# Antibody Fv design against ThiS

The target is ThiS, a small sulfur-carrier protein of thiamine biosynthesis, from Thermodesulfobacteriota.

Target sequence: MQISLNGEKVESERQTLMELILGTGLDPASVVAEVNLKVIRQNSWTKITINEGDDIELLSFVGGG

Starting Fv: VH: QVQLVQSGAEVKKPGSSVKVSCKASGGTLSSNSSSWVRQAPGQGLEWMGWIDTKLDYENYAQKFQGRVIITADESSNTAYMELNSLKSEDTAVYYCAKKTRKEEIGGMTIGLNAFDIWGQGTMVTVSS VL: DIVLTQTPLSLPVSLGDQASISCRSSQSVESLLGINYLHWYLQKPGQSPKLLIYKVSNRFSGVPDRFSGSGSGTDFTLKISRVEAEDLGVYFCSQGVPGQPTTFGAGTKLELK

The predicted pose of the binder on its target:
């Protein structure tokens, strides 16, 4: 299925938001995830299934310290 | 520097279970993830699975699904791998390992996703 | 699962030789972000594996510059420009594609002739 990830079209299997985030290689502790302009809290990432045409924005914070 | 110290060698009978411990020491006491890899005598490396307790997430290699349980106790900074229904082919050295290194790429924090820290290994022998 | 095929399985050398080890993957080792997660580990006799090269070509901390990694697509190579005694052991390629089960090549034993 096709989704938008950070403004780019990508092919994605039907999977949870957690699985999508893990598949990016981003450090989960540094990620803020939005699905269709709504922030999804980390404890809900396993409960959200990615659907055809979803607009997903993953924001990663630099240099935590 | 974080070090991983594993429990001692074990001799087990077929059909029994083993639980190997892996304690992180010498640095950050928090351990959010734990991976396990085994190596049969004279053989290569075989990934068994991993957990991340902060994410409340786990994944096991299909070969071990239903027989392996990986857990962690954050208060003691110790992870455990339990392998049930042991067979002679489970004779191996069992390693715990961690992926701790990260890089900043294009304003993003990305893990190396490589095992940069390994325990010393625990020999488990399964024989009658 | 992504299968990694290493060649050769045994590589006899003299000290000072150049050594080259190949790893071929059955499919792409790229993440969703286009990063290749092909790694190399060295296991010296009686020791745990240690990370040597990560993400194709990057030397891990403390790894001498005589080690270099290269490759693209599904074909990857580890080279040692001048083998030293401390380099002897078994080299494993591994893929760490995020979200995928980790797999390892069968290993290449670098040993003295």
């Amino acid at each position: 299925m096709q989704i938008s990830l950070n403004g780019e079209k990508v092919e994605s299997e039907r999977q949870t938001l957690m699985e999508l985030i893990l598949g990016t290689g981003l450090d989960p502790a540094s990620v803020v995830a939005e699905v269709n302009l709504k922030v999804i809290r980390q404890n809900s990432w396993t409960k959200i299934t990615i659907n055809e045409g979803d607009d997903i924005e993953l924001l990663s914070f630099v240099g935590g310290g | 520097q974080v070090q991983l110290v594993q429990s001692g060698a074990e001799v087990k009978k077929p059909g029994s279970s083993v639980k190997v411990s892996c304690k992180a020491s010498g640095g950050t006491l928090s351990s959010n993830s734990s991976s396990w890899v085994r190596q049969a005598p004279g053989q290569g490396l075989e990934w068994m699975g991993w957990i991340d307790t902060k994410l409340d997430y786990e994944n096991y290699a299909q070969k071990f699904q239903g027989r392996v349980i990986i857990t962690a106790d954050e208060s003691s900074n110790t992870a455990y791998m339990e392998l049930n229904s042991l067979k002679s082919e489970d004779t191996a050295v069992y390693y715990c390992a961690k992926k701790t290194r990260k890089e900043e790429i294009g304003g993003m924090t990305i893990g190396l996703n490589a095992f940069d820290i390994w325990g010393q290994g625990t020999m488990v022998t399964v024989s009658s | 699962d992504i299968v990694l095929t290493q060649t050769p399985l045994s590589l006899p050398v003299s000290l000072g030789d150049q050594a080259s080890i190949s790893c071929r993957s059955s499919q792409s080792v790229e993440s969703l972000l286009g990063i290749n997660y092909l790694h190399w580990y060295l296991q010296k006799p009686g020791q745990s594996p240690k990370l040597l090269i990560y993400k194709v070509s990057n030397r891990f901390s403390g790894v001498p510059d005589r080690f270099s990694g290269s490759g693209s697509g599904t074909d990857f190579t580890l080279k040692i420009s001048r083998v030293e005694a401390e380099d002897l052991g078994v080299y494993f390629c591994s893929q760490g594609v995020p979200g995928q089960p980790t797999t390892f090549g069968a290993g290449t034993k670098l040993e003295l002739k």

The site centers on target M18 to S30, two helical stretches and their connecting loop, with Q42 and S60 to V62 nearby. Numbering runs sequentially along each chain, and residues not marked heavy or light belong to the target. Every structure and outcome here comes from a prediction model, and none is measured. Each variant is compared with its parent, the best design so far.

1. Heavy K54R/T109N/G111F with light L32P is expected to bind more weakly, and the parent stays. In the parent, heavy K54 grazes Q42, heavy T109 hydrogen-bonds with D27, S60 and F61, heavy G111 pairs its backbone with G25, and light L32 rests on G23 and T24. The variant has no reliable pose. Phenylalanine may crowd the close approach to G25, but no edit is isolated.

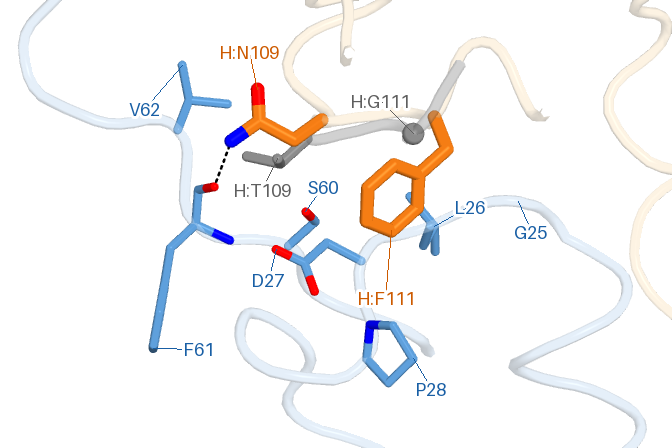
Heavy T109N/G111F near target G25, D27 and S60, with old side chains gray, new ones orange and target residues blue. Throughout, dashed lines are the polar contacts of just the one model drawn; a bond that most other predictions lack is treated as absent in the text.

2. Light P98T is expected to be a stronger binder and becomes the parent. The CDR-L3 proline lies against G23 and G25, whereas threonine only brushes L22 and G23. The gains are elsewhere: heavy Y57 reaches T46, heavy N113 hydrogen-bonds to the G25 backbone, and light L32 meets L20. Removing the rigid ring may let the Fv settle differently.

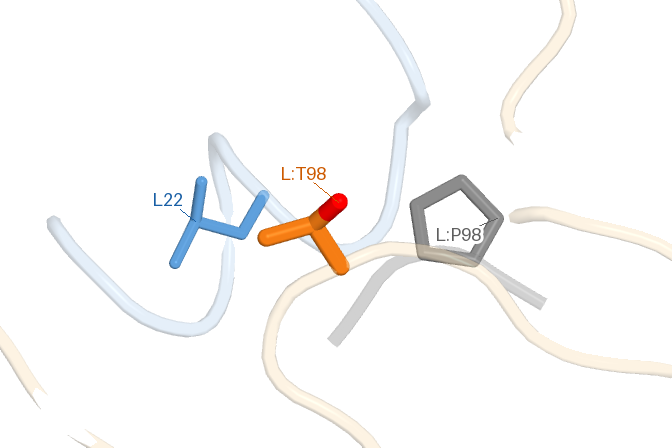
Light P98T near target L22, with the old binder laid onto the new pose.

3. Heavy G107L leaves expected binding about the same and is not kept. Glycine skims S60 and V62, and leucine adds only a faint touch on F61, while light S31 settles against T24. This CDR-H3 position seems to offer little surface to bury.

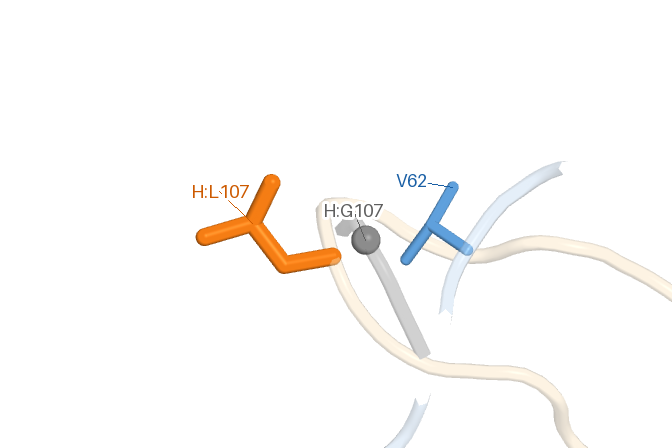
Heavy G107L beside target V62.

4. With heavy Y57H, a much weaker binder is expected, so the parent stands. The CDR-H2 tyrosine covers M18, L22 and T46, and with histidine the model cannot place the Fv with confidence. A smaller, more polar ring probably suits this largely hydrophobic patch poorly.

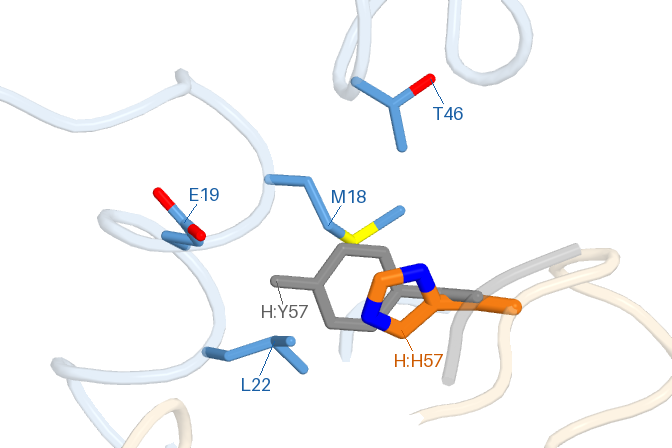
Heavy Y57H among target M18, E19, L22 and T46.

5. Heavy W50F/K102H/T109Y with light T98R is expected to bind far more weakly and is dropped. No dependable pose emerges. The edits shrink the heavy W50 ring on L22, remove the lysine that forms a salt bridge with D27, and put bulky groups at heavy 109, beside D27, and light 98, near L22. Their effects cannot be separated.

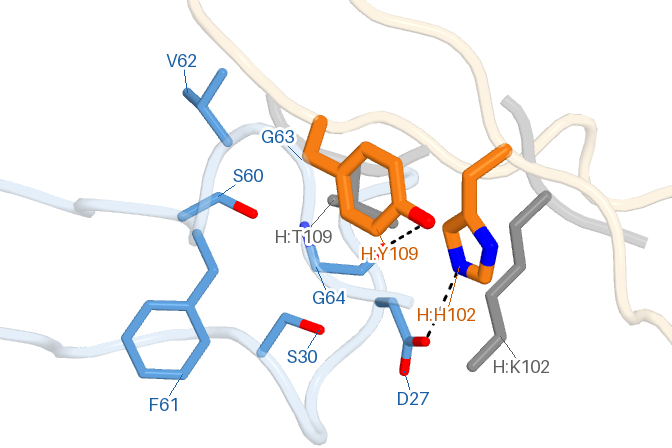
Heavy T109Y/K102H near target D27, S30 and S60 to G64.

6. Light L32Q/Y37S gives an expected weaker binder and is set aside. Glutamine keeps T24 but loses L20. Light Y37 lies on G25 and hydrogen-bonds to the T24 backbone, while the short serine makes no lasting contact. Heavy Y57 also leaves T46, heavy N113 loses its bond to G25, and light V97 lifts off G23, suggesting that CDR-L1 helps seat both chains.

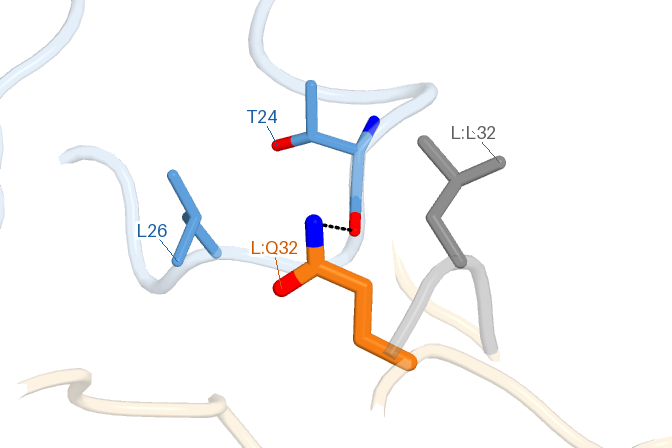
Light L32Q near target T24 and L26, with the old binder laid onto the new pose.

7. Heavy Y57H with light L33M is expected to be a far weaker binder and is not kept. The parent's tyrosine covers M18, L22 and T46, and its leucine covers T24 and L26, but the variant's placement is uncertain. Heavy Y57H does this alone, so the methionine cannot be judged.

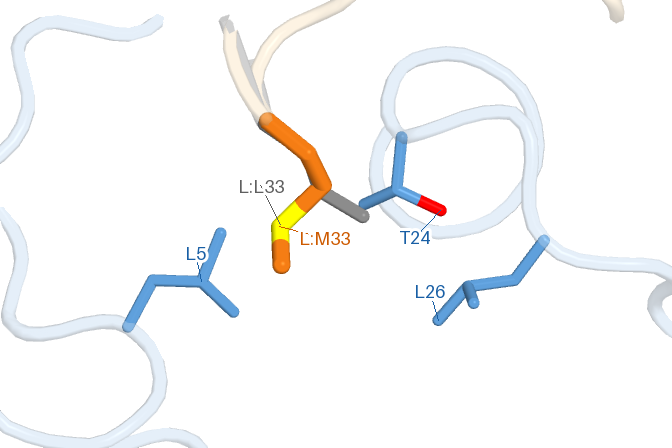
Light L33M near target L5, T24 and L26.

8. For heavy Y57N, expected binding falls sharply, and the parent remains. Again no trustworthy pose forms. Asparagine is short and polar, which supports the inference that M18 and L22 need a broad, mostly nonpolar face against them.

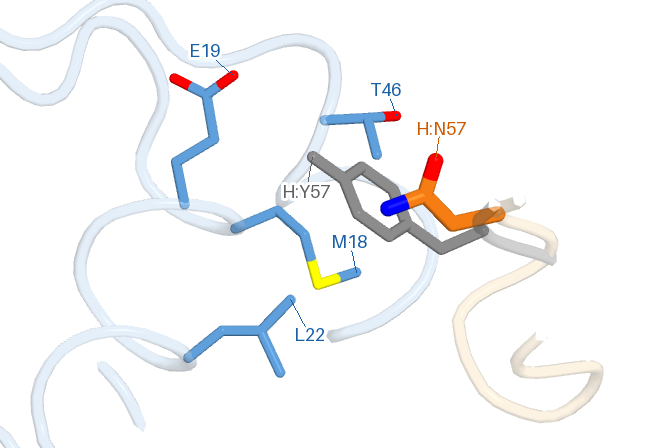
Heavy Y57N near target M18, L22 and T46, with the variant laid onto the parent's pose.

9. Heavy L55V with light L32G/L33D/G99Y is expected to be much weaker and is discarded. Its pose is unresolved. The edits shorten heavy L55, which spans M18, P28 and Q42, strip the light leucine from L20 and T24, put a charge by L26, and add bulk near L22. Lost hydrophobic cover is a plausible shared cause.

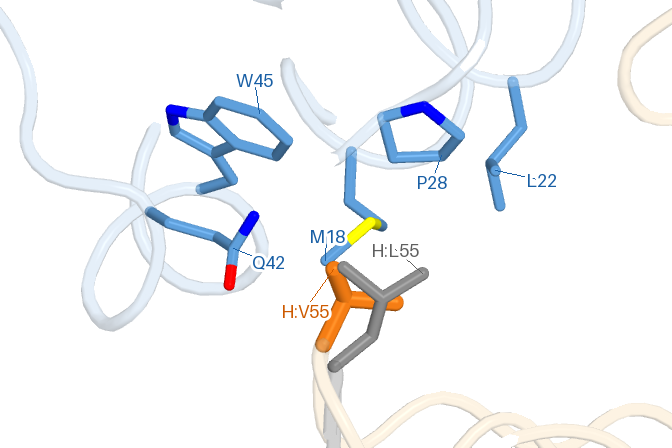
Heavy L55V near target M18, P28, Q42 and W45, with the variant laid onto the parent's pose.

10. Heavy M108T/T109S with light S31E/V97H is also expected to bind far more weakly, leaving the parent in place. The heavy edits trim side chains lying on L26, S60 and D27, and the light edits put larger polar groups beside G23 and T24. Without a credible pose, the contacts cannot show which matters.

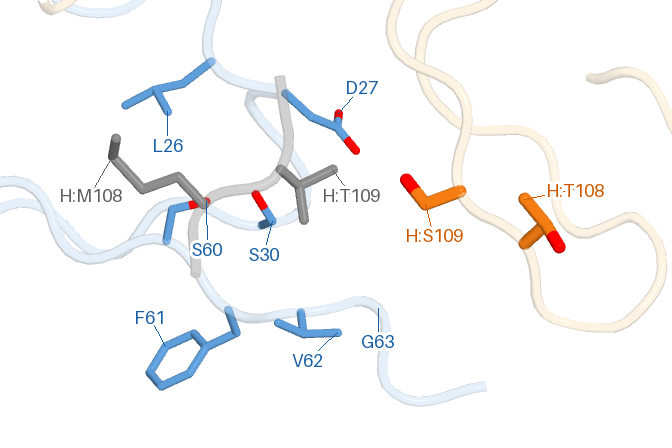
Heavy M108T/T109S near target L26, D27 and S60, with the variant laid onto the parent's pose.

11. Heavy G107S makes little difference to expected binding and is not carried forward. Like glycine, serine only skims S60 and V62. Together with the leucine result, this suggests a tolerant position at the interface edge.

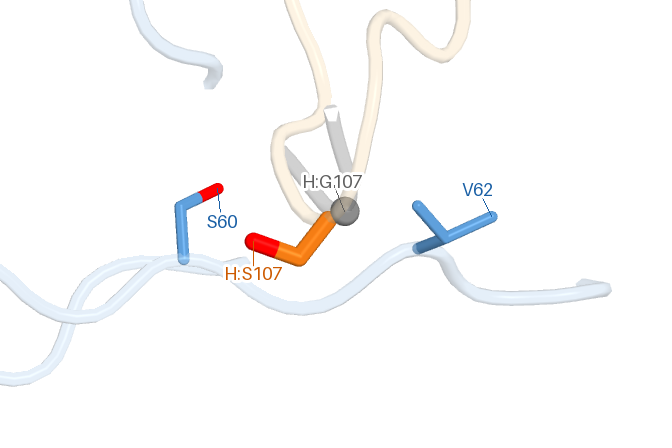
Heavy G107S beside target S60 and V62.

12. A stronger binder is expected from heavy T109V with light Q100K, and this becomes the parent. Valine swaps threonine's hydroxyl for a methyl, giving up the hydrogen bond to F61 but adding packing on S30 and V62. The backbone bonds to D27 and S60 persist. Light Q100 rests on R14, whereas lysine forms a salt bridge with E13, and light S31 closes onto T24. Either edit could supply the gain.

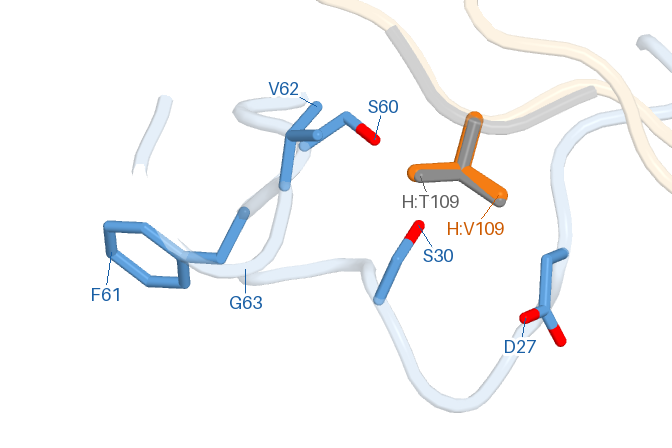
Heavy T109V among target D27, S30, S60 and V62.

13. Light L33R is expected to be a much weaker binder, and the parent stays. Leucine sits on T24 and L26, while arginine yields no convincing pose. A long, charged side chain is probably hard to accommodate on this nonpolar spot.

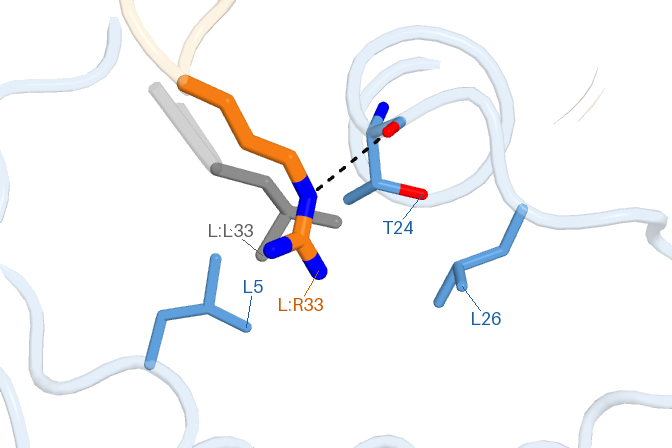
Light L33R near target L5, T24 and L26.

14. Heavy V109I with light S31P lowers expected binding and is dropped. Isoleucine keeps all of valine's contacts, but proline loses serine's contact with T24. A new salt bridge from light E30 to R14 does not compensate. The contacts point toward the proline, though neither edit is tested alone.

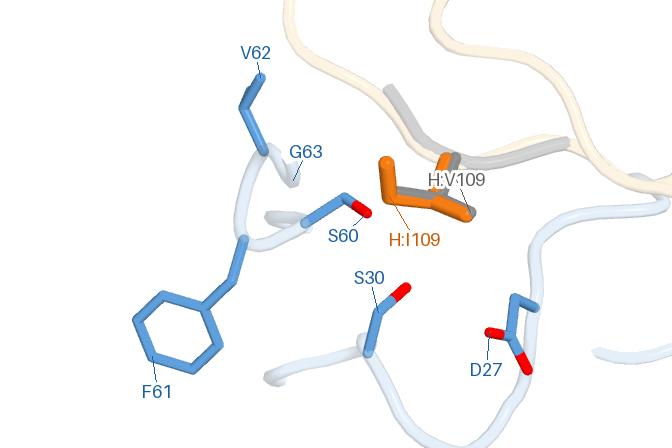
Heavy V109I among target D27, S30, S60 and V62.

15. Heavy M108Q is expected to be a weaker binder, so methionine stays. Both side chains lie against L26 and S60, and the contacts alone do not explain the loss. A polar amide is presumably a poorer partner for L26.

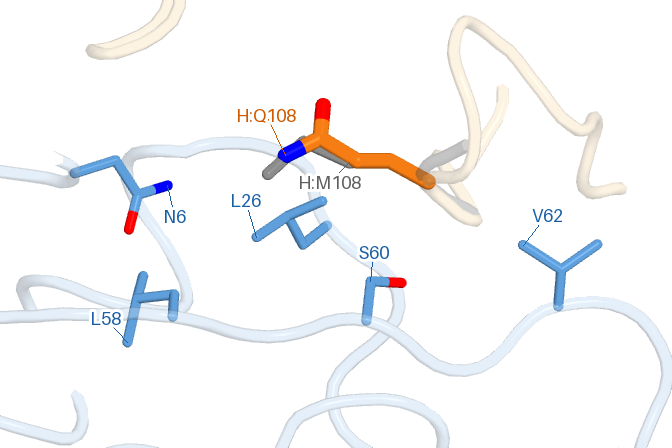
Heavy M108Q near target L26, L58 and S60.

16. Weaker binding is expected for heavy V109F, which is not kept. Phenylalanine retains the backbone bonds to D27 and S60 and still meets S30 and V62, but no longer packs against D27. The space seems to suit a compact side chain.

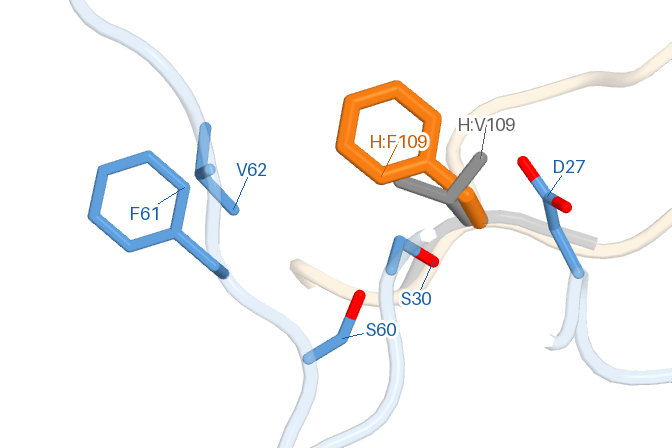
Heavy V109F among target D27, S30, S60 and V62.

17. Heavy K54F/K102Y/E104K with light T98D is expected to bind more strongly, and all four edits are kept. Where heavy K54 only grazes Q42, phenylalanine lies against A29 and Q42, and its backbone hydrogen-bonds to Q42. Heavy Y102 stays on D27 without the salt bridge, and heavy K104 meets V62 as glutamate does. Light D98 turns faint contacts into packing on L22 and a backbone hydrogen bond to R14. The added packing may help, but no single edit can be credited.

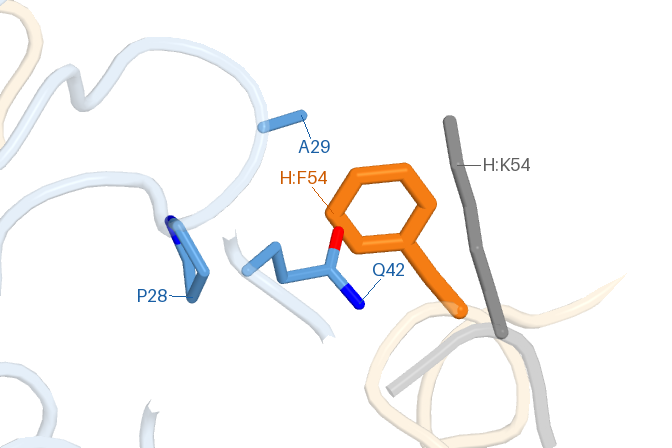
Heavy K54F near target P28, A29 and Q42.

Variant 17 is the best design overall, carrying heavy K54F/K102Y/E104K/T109V and light P98D/Q100K. It is expected to be a far stronger binder than the start, with moderate confidence in its modelled interface.

Final Fv: VH: QVQLVQSGAEVKKPGSSVKVSCKASGGTLSSNSSSWVRQAPGQGLEWMGWIDTFLDYENYAQKFQGRVIITADESSNTAYMELNSLKSEDTAVYYCAKKTRYEKIGGMVIGLNAFDIWGQGTMVTVSS VL: DIVLTQTPLSLPVSLGDQASISCRSSQSVESLLGINYLHWYLQKPGQSPKLLIYKVSNRFSGVPDRFSGSGSGTDFTLKISRVEAEDLGVYFCSQGVDGKPTTFGAGTKLELK

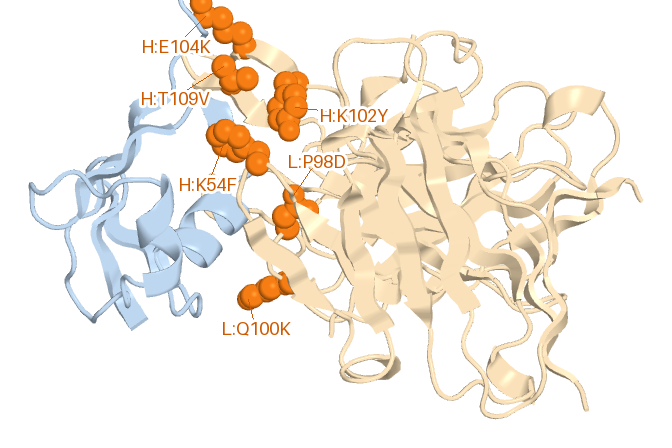
The final complex, with the target pale blue, the binder pale orange and side chains that differ from the start as orange spheres.

## What the target wants

The predictions favor broad hydrophobic cover over M18, L22 and P28, supplied by heavy W50, L55 and Y57, with heavy F54 extending it to A29. Smaller polar residues at heavy 57 are strongly disfavored.

Along G25 to D27 and at S60, they favor CDR-H3 backbone hydrogen bonds from heavy G111 and a compact residue such as valine at heavy 109, where phenylalanine fares worse. L26 prefers nonpolar partners at heavy 108 and light 33, so glutamine at the first and arginine at the second are best avoided. Light L32 and Y37, which cover L20 and G23 to G25, are worth keeping as a pair, and light 98 does better with threonine than proline.

Heavy 107 tolerates change without gain. Salt bridges appear optional, since the best design lacks those to D27 and E13 and even places light K100 near the like-charged R14.